# Redesigning a nanobody against a HigA antidote protein

The target is a bacterial addiction module antidote protein of the HigA family.

Target sequence: MVDRYPSGKIHRPPTHPGAILREDTLPELGLSVTAFARGIHASRQSVHKILAEKKGITPEMALKIGKFLGNGPTLWLKMQQAYDLYRAERAIADELETIDACRGQ

Starting nanobody, numbered sequentially rather than by an antibody scheme: QVQLVESGGGLVQAGGTLKLSCAASGSVSRFIQMAWYRQAPGKQRELVASIFNNGFEEYADSVKGRFTISKDNAENTLYLRMNSLKPEDTAVYYCKATVLAPLGTTSYWGQGTQVTVSS

The predicted pose of the binder on its target:
Amino acid sequence: MVDRYPSGKIHRPPTHPGAILREDTLPELGLSVTAFARGIHASRQSVHKILAEKKGITPEMALKIGKFLGNGPTLWLKMQQAYDLYRAERAIADELETIDACRGQ
Amino acid sequence: QVQLVESGGGLVQAGGTLKLSCAASGSVSRFIQMAWYRQAPGKQRELVASIFNNGFEEYADSVKGRFTISKDNAENTLYLRMNSLKPEDTAVYYCKATVLAPLGTTSYWGQGTQVTVSS
Repeated sequence: MVDRYPSGKIHRPPTHPGAILREDTLPELGLSVTAFARGIHASRQSVHKILAEKKGITPEMALKIGKFLGNGPTLWLKMQQAYDLYRAERAIADELETIDACRGQ
Repeated sequence: QVQLVESGGGLVQAGGTLKLSCAASGSVSRFIQMAWYRQAPGKQRELVASIFNNGFEEYADSVKGRFTISKDNAENTLYLRMNSLKPEDTAVYYCKATVLAPLGTTSYWGQGTQVTVSS
């Protein structure tokens, strides 16, 4: 369940690209983790961590996944970027409040 | 859209051979994968074999060494050569083709062809 509150803050994180792979892509293609890892020339451990949302998709990994699946790296990187930005914003929220915009006046 | 039509099913004696075909028609970007699934009475549909557009193949353990998947890209036709058939291979065999769109996957299914293996 995901809602946006009137406060303007997103109260849940954007979807991690690993969730798309775990819940849609791999099941629809009938791919086990082992087969997928073999197809993209990655370790099973790396793939497991991505699917568990414990590891982000790097540009290199996005290229491998995008080449294998034929949809290119951009989709994967955009989802990862949105997820990372959400987490970073929350992690440095207090510091952001102290940074004034260049047009402060 | 996309239509998939299977053919080549039938009745065969145990130990025999069949070749299934699946002709794809319609206008679609490249399929990233085509696959054969099967469903025996009272059982769930299961993957038999798949082939990706880059040649990557997967087989169910129960058919490894006996079945061979292949694809003729010029004819958009998927094949399954089934050797050493067993009664437990009896099922309706379905052709599946999958397209990756920017926001997800779309799969197309044929109507199936019956394979019956008698002892």

All structures and binding outcomes described here are computed predictions, not measurements.

## Design 1: F52Y/F56W

In the binder's CDR2, Phe52 rests against target Leu29, Leu31 and Phe68, and Phe56 against target Arg38, Gly39 and Phe68. What is modeled here is F52Y/F56W, and it appears to impair binding severely. No reliable pose emerges. The larger, more polar rings may fit this mostly nonpolar patch poorly, but their effects cannot be separated. The starting design remains the running best.

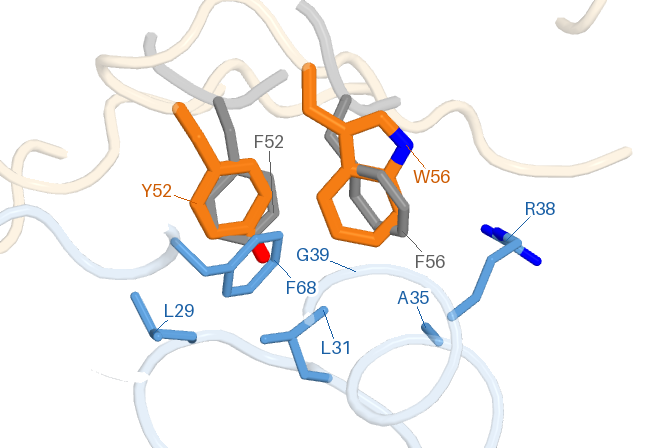
F52Y/F56W near target Leu29, Leu31, Arg38 and Phe68, with old side chains gray, new ones orange and target residues blue. The close-ups each come from a single predicted structure, whose polar contacts are dashed; the text goes by what most predictions agree on, which may be fewer bonds.

## Design 2: K96R

Lys96, in the binder's CDR3, donates a hydrogen bond to the backbone of target Glu28. Compared with the running best, the K96R variant is predicted to bind less well. Its placement on the target is uncertain. Arginine preserves the positive charge, so the shape of lysine's compact amino group may also matter.

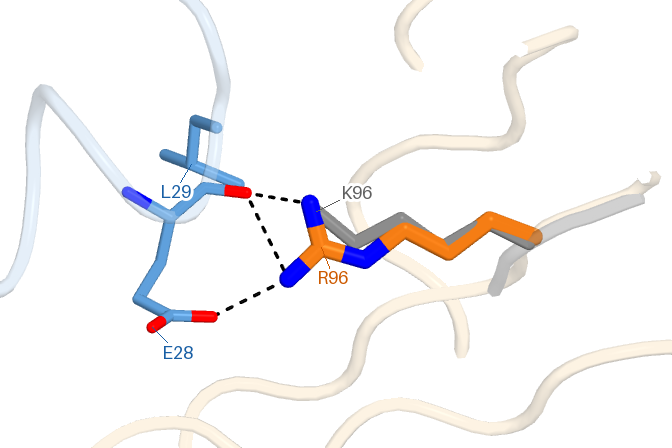
K96R beside target Glu28 and Leu29.

## Design 3: T98V

Thr98 of CDR3 lies against target Leu29. Introduced into this binder, T98V is predicted to be roughly neutral for binding. The similarly shaped valine keeps the contact, suggesting that threonine's hydroxyl contributes little. The running best retains Thr98.

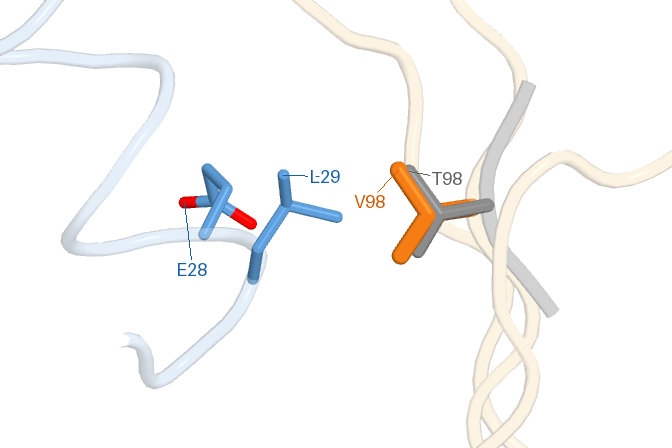
T98V beside target Glu28 and Leu29.

## Design 4: F52V/N54F

Binder Phe52 contacts target Leu29, Leu31 and Phe68, while its CDR2 neighbor Asn54 only grazes Phe68. When F52V/N54F is modeled, it appears to weaken binding. No dependable structure results. A ring at position 54 may be unable to substitute for one at 52, although either replacement could be responsible.

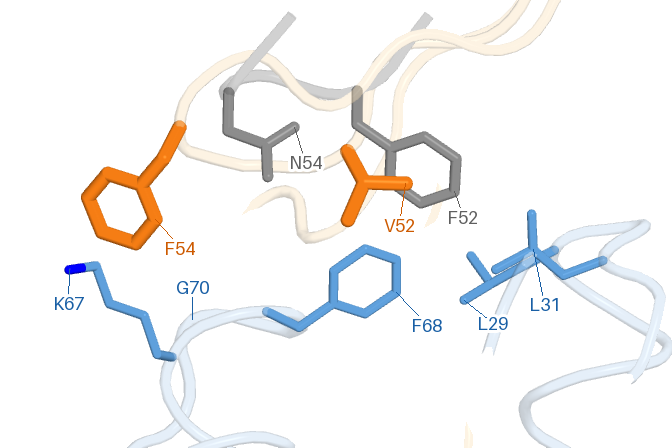
F52V/N54F with target Leu29, Leu31, Lys67 and Phe68.

## Design 5: T105L

In CDR3, Thr105 forms a hydrogen bond with target Asp24 and leans on target Glu28. Set against the running best, the T105L variant is predicted to bind far better.

Leucine gives up the hydrogen bond but fits against target Thr25, Glu28 and Leu29. Elsewhere, binder Leu100 loses contact with target Leu69. Burying more nonpolar surface along the target helix probably outweighs a polar bond that water can replace. This design becomes the running best.

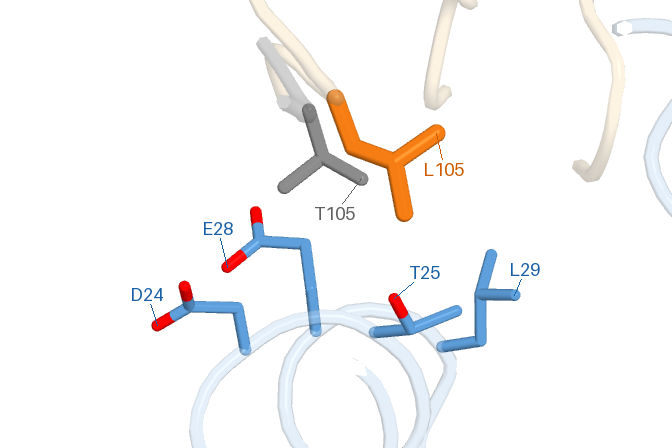
T105L with target Asp24, Thr25, Glu28 and Leu29.

## Design 6: L100I

Leu100 of CDR3 now sits against target Gly70 and Asn71. In this binder, L100I is a predicted setback for binding. Isoleucine touches target Leu69 and Asn71, and binder Ile32 gains contact with target Leu29. These contacts do not readily explain the decline.

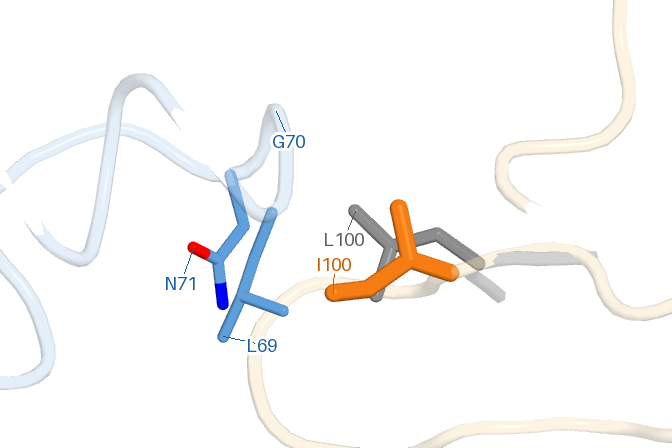
L100I beside target Leu69, Gly70 and Asn71.

## Design 7: L105A

Binder Leu105 covers target Thr25, Glu28 and Leu29. The replacement modeled here is L105A, and it appears to impair binding. Alanine reaches only Glu28. Binder Leu100 regains target Leu69, while framework Leu47 loses its contact with target Gly30. A methyl group is probably too short to cover the surface that leucine buries.

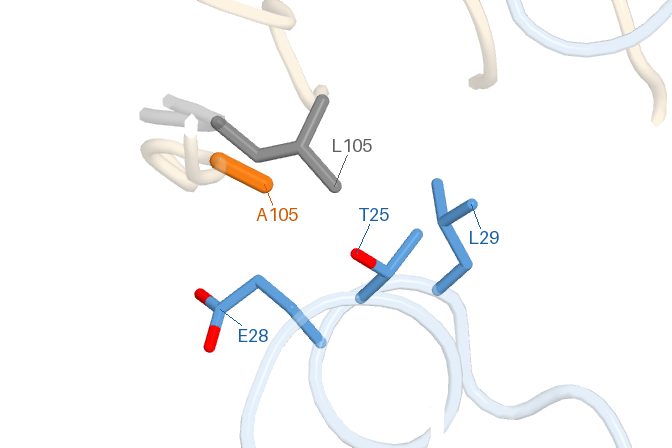
L105A with target Thr25, Glu28 and Leu29.

## Design 8: Q33Y

Gln33, in CDR1, lies against target Leu29 and forms a hydrogen bond to its backbone. Assessed against the running best, the Q33Y variant has far worse predicted binding. It cannot be placed with confidence. A bulky, rigid ring is unlikely to reproduce the bonding geometry of glutamine's flexible amide side chain.

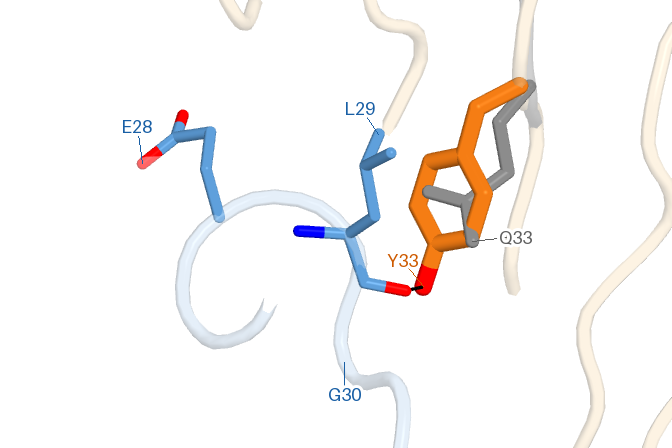
Q33Y near target Glu28, Leu29 and Gly30.

## Design 9: Q33I

Binder Gln33, with its hydrogen bond to target Leu29, is next exchanged for a branched hydrocarbon. Introduced here, Q33I is a large setback for predicted binding. Again the pose is unresolved. Isoleucine's side chain cannot form a hydrogen bond, which suggests that losing the amide is costly even without a bulky ring.

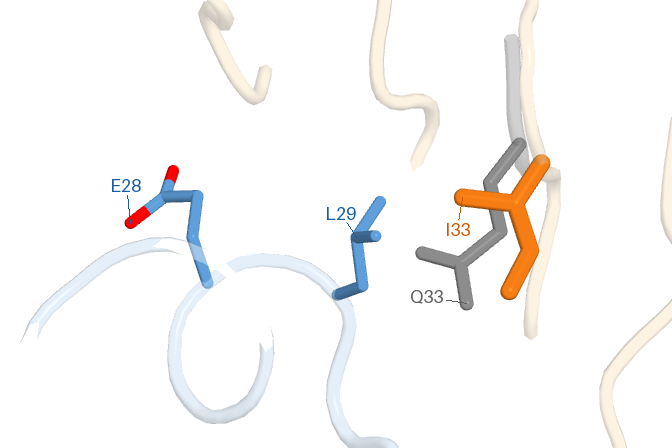
Q33I beside target Glu28 and Leu29.

## Design 10: I32L

In the running best, Ile32 of CDR1 only brushes target Leu29 and Leu69. What is modeled is I32L, and it appears to leave binding about the same. Leucine settles more fully against both residues, so closer contact need not bring a benefit. The replacement is not carried forward.

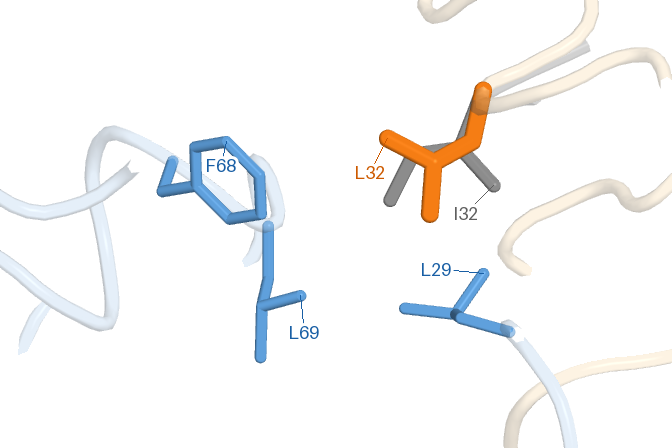
I32L with target Leu29, Phe68 and Leu69.

## Design 11: S107K

Ser107 of CDR3 forms a hydrogen bond with target Glu28. Measured only by computation against the running best, the S107K variant is judged to bind far worse. No trustworthy pose is obtained. Although lysine could in principle pair with glutamate, it may be too long for a site that suits a short hydroxyl side chain.

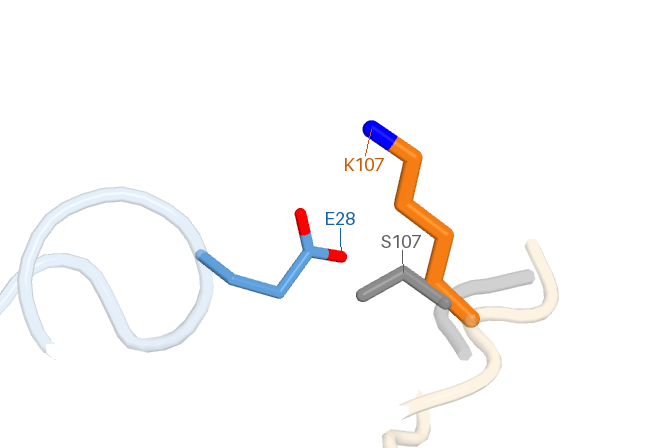
S107K beside target Glu28.

## Design 12: K96F

Binder Lys96 reaches the backbone of target Glu28 with its amino group. Placed in this binder, K96F is predicted to be a major setback for binding. The resulting contacts are uncertain, but phenylalanine has no side-chain donor and probably leaves a polar part of the target without a partner.

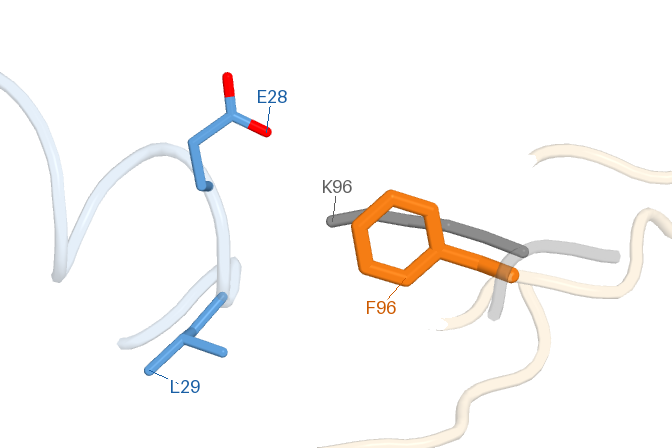
K96F near target Glu28 and Leu29.

## Design 13: L105H

Binder Leu105 spans target Thr25, Glu28 and Leu29. This time L105H is modeled, and it appears to weaken binding.

Histidine retains only the Glu28 contact. Elsewhere, binder Lys96 gains a salt bridge to target Glu28, and binder Leu100 and Leu103 meet target Leu69 and Leu75, respectively, but these gains do not compensate. As with alanine, losing nonpolar cover over target Thr25 and Leu29 is the likely cost.

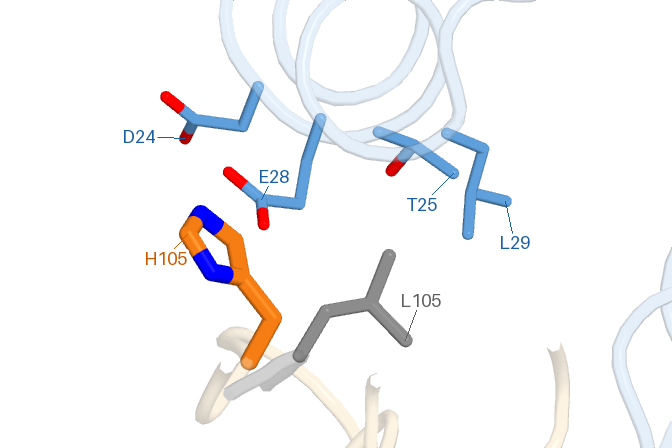
L105H with target Asp24, Thr25, Glu28 and Leu29.

## Design 14: E58N/G104V

Glu58 of CDR2 touches target Ala35 and forms a salt bridge with target Arg38, whereas Gly104 of CDR3 has no consistent partner. Compared with the running best, the E58N/G104V variant is predicted to bind better.

Asn58 trades the old contacts for a hydrogen bond to the backbone of target Gly30. Val104 makes no lasting contact, but its loop engages further: Leu100 meets target Leu69, the Pro102 backbone bonds to target Asn71, and Leu103 reaches target Trp76. The new bond at 58 may be worth more than the salt bridge, or valine may favor a useful loop shape. Neither replacement is tested alone, and both join T105L in the running best.

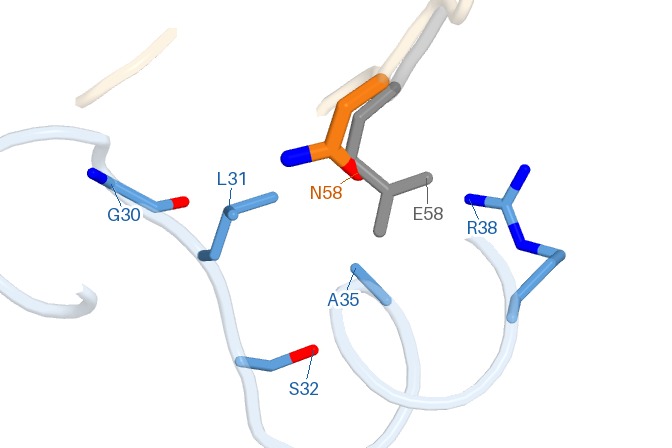
E58N near target Gly30, Ala35 and Arg38.

## Design 15: K96W

Binder Lys96 still bonds to the backbone of target Glu28. Introduced into the updated binder, K96W is a severe setback for predicted binding. No convincing pose is found. Together with the arginine and phenylalanine results, this suggests that the site needs a slender chain ending in a small donor.

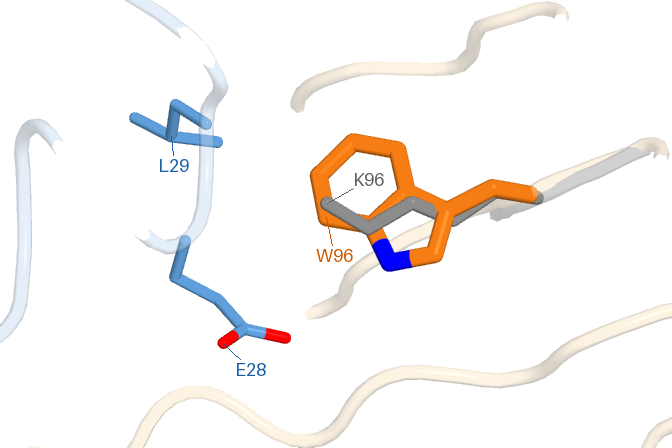
K96W, laid onto the earlier design's pose, beside target Glu28 and Leu29.

## Design 16: F56W

Binder Phe56 lies on target Arg38, Gly39 and Phe68. Here F56W is modeled alone, and it appears to impair binding greatly. Tryptophan keeps Gly39 and Phe68, loses Arg38, and reaches target Leu31 and Ala35. The larger ring probably cannot sit as phenylalanine does, and its wider reach does not make up for that.

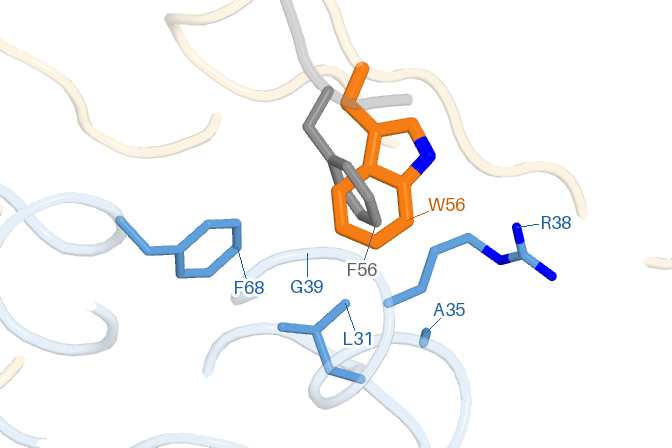
F56W among target Leu31, Ala35, Arg38, Gly39 and Phe68.

## Design 17: F56D

Binder Phe56, the partner of target Arg38, Gly39 and Phe68, now becomes a small acidic residue. Against the running best, the F56D variant is computed to bind far worse. Aspartate only skims Phe68 and forms no salt bridge with Arg38. It probably leaves the patch uncovered while placing a charge beside nonpolar surface.

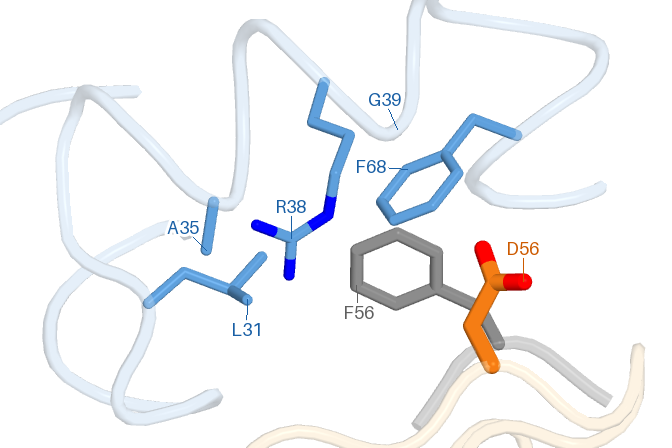
F56D near target Arg38, Gly39 and Phe68.

## Design 18: Q33L

Binder Gln33 engages target Leu29 through both packing and a backbone hydrogen bond. In this binder, Q33L is a large predicted setback for binding. Leucine preserves the packing but loses the bond. Considered with tyrosine and isoleucine, it points to the amide as the likely essential feature.

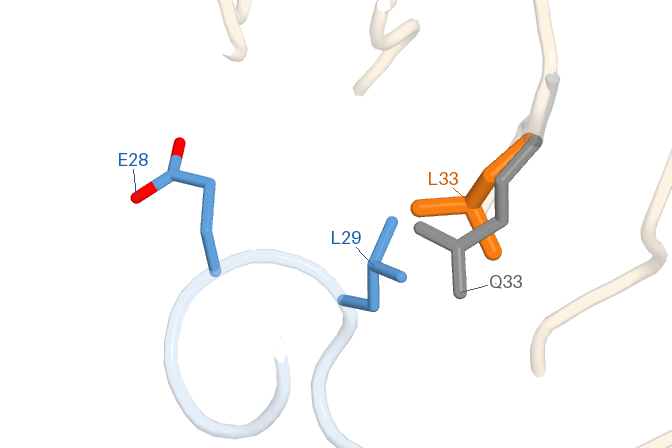
Q33L beside target Glu28 and Leu29.

## Design 19: P102G

Pro102 of CDR3 rests on target Leu75 and forms a hydrogen bond through its own backbone to target Asn71. What is modeled here is P102G, and it appears to enhance binding.

Glycine loses the Leu75 contact but keeps the bond, and binder Lys96 gains a salt bridge to target Glu28. Removing proline's ring may let the loop settle more favorably. The replacement is carried forward.

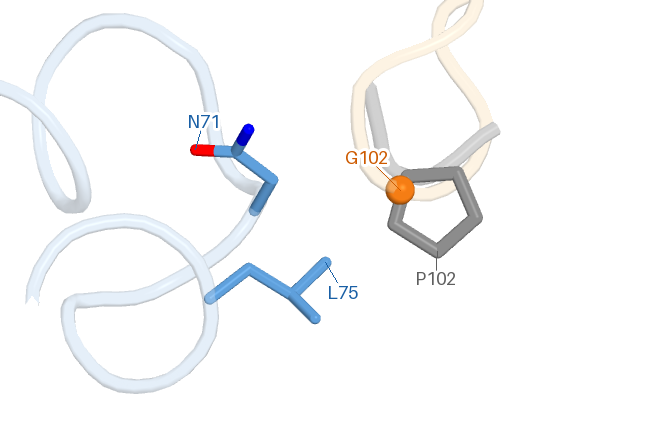
P102G beside target Asn71 and Leu75.

## The E58N/P102G/G104V/T105L design

The best design overall carries E58N/P102G/G104V/T105L. It is predicted to bind far better than the starting nanobody, and its interface is modeled with confidence.

Final sequence: QVQLVESGGGLVQAGGTLKLSCAASGSVSRFIQMAWYRQAPGKQRELVASIFNNGFENYADSVKGRFTISKDNAENTLYLRMNSLKPEDTAVYYCKATVLAGLVLTSYWGQGTQVTVSS

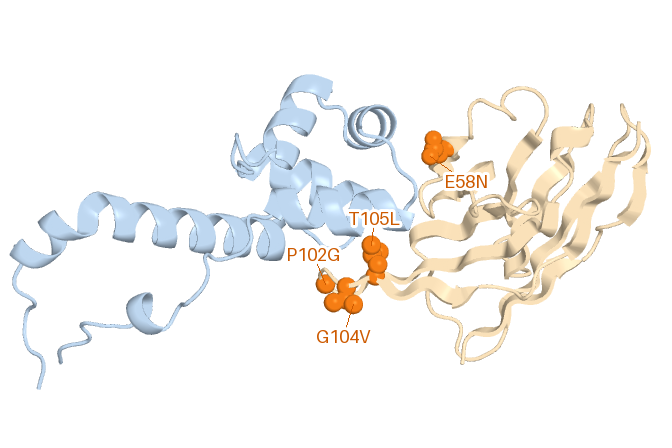
The final complex, with the target pale blue, the binder pale orange and side chains that differ from the start as orange spheres.

Around target Glu28 and Leu29, the predictions favor precisely placed polar groups: binder Gln33 and Lys96 for the target backbone, and the short Ser107 for Glu28. They favor nonpolar cover nearby, with binder Leu105 across target Thr25, Glu28 and Leu29, and binder Phe52 and Phe56 around target Phe68. The case for Phe52 is less direct, since it is never replaced alone.

In CDR3, the predictions also prefer leucine to isoleucine at 100 and flexible glycine to proline at 102, with Leu103 lying on target Leu75 and Trp76. Binder Asn58 and Val104 are favored as a pair, while positions 32 and 98 tolerate the conservative replacements tried.

The binder changes that the predictions disfavor are hydrophobic or aromatic residues at 33, aromatic residues or even arginine at 96, lysine at 107, a larger ring or an acid at 56, and a small or polar side chain at 105.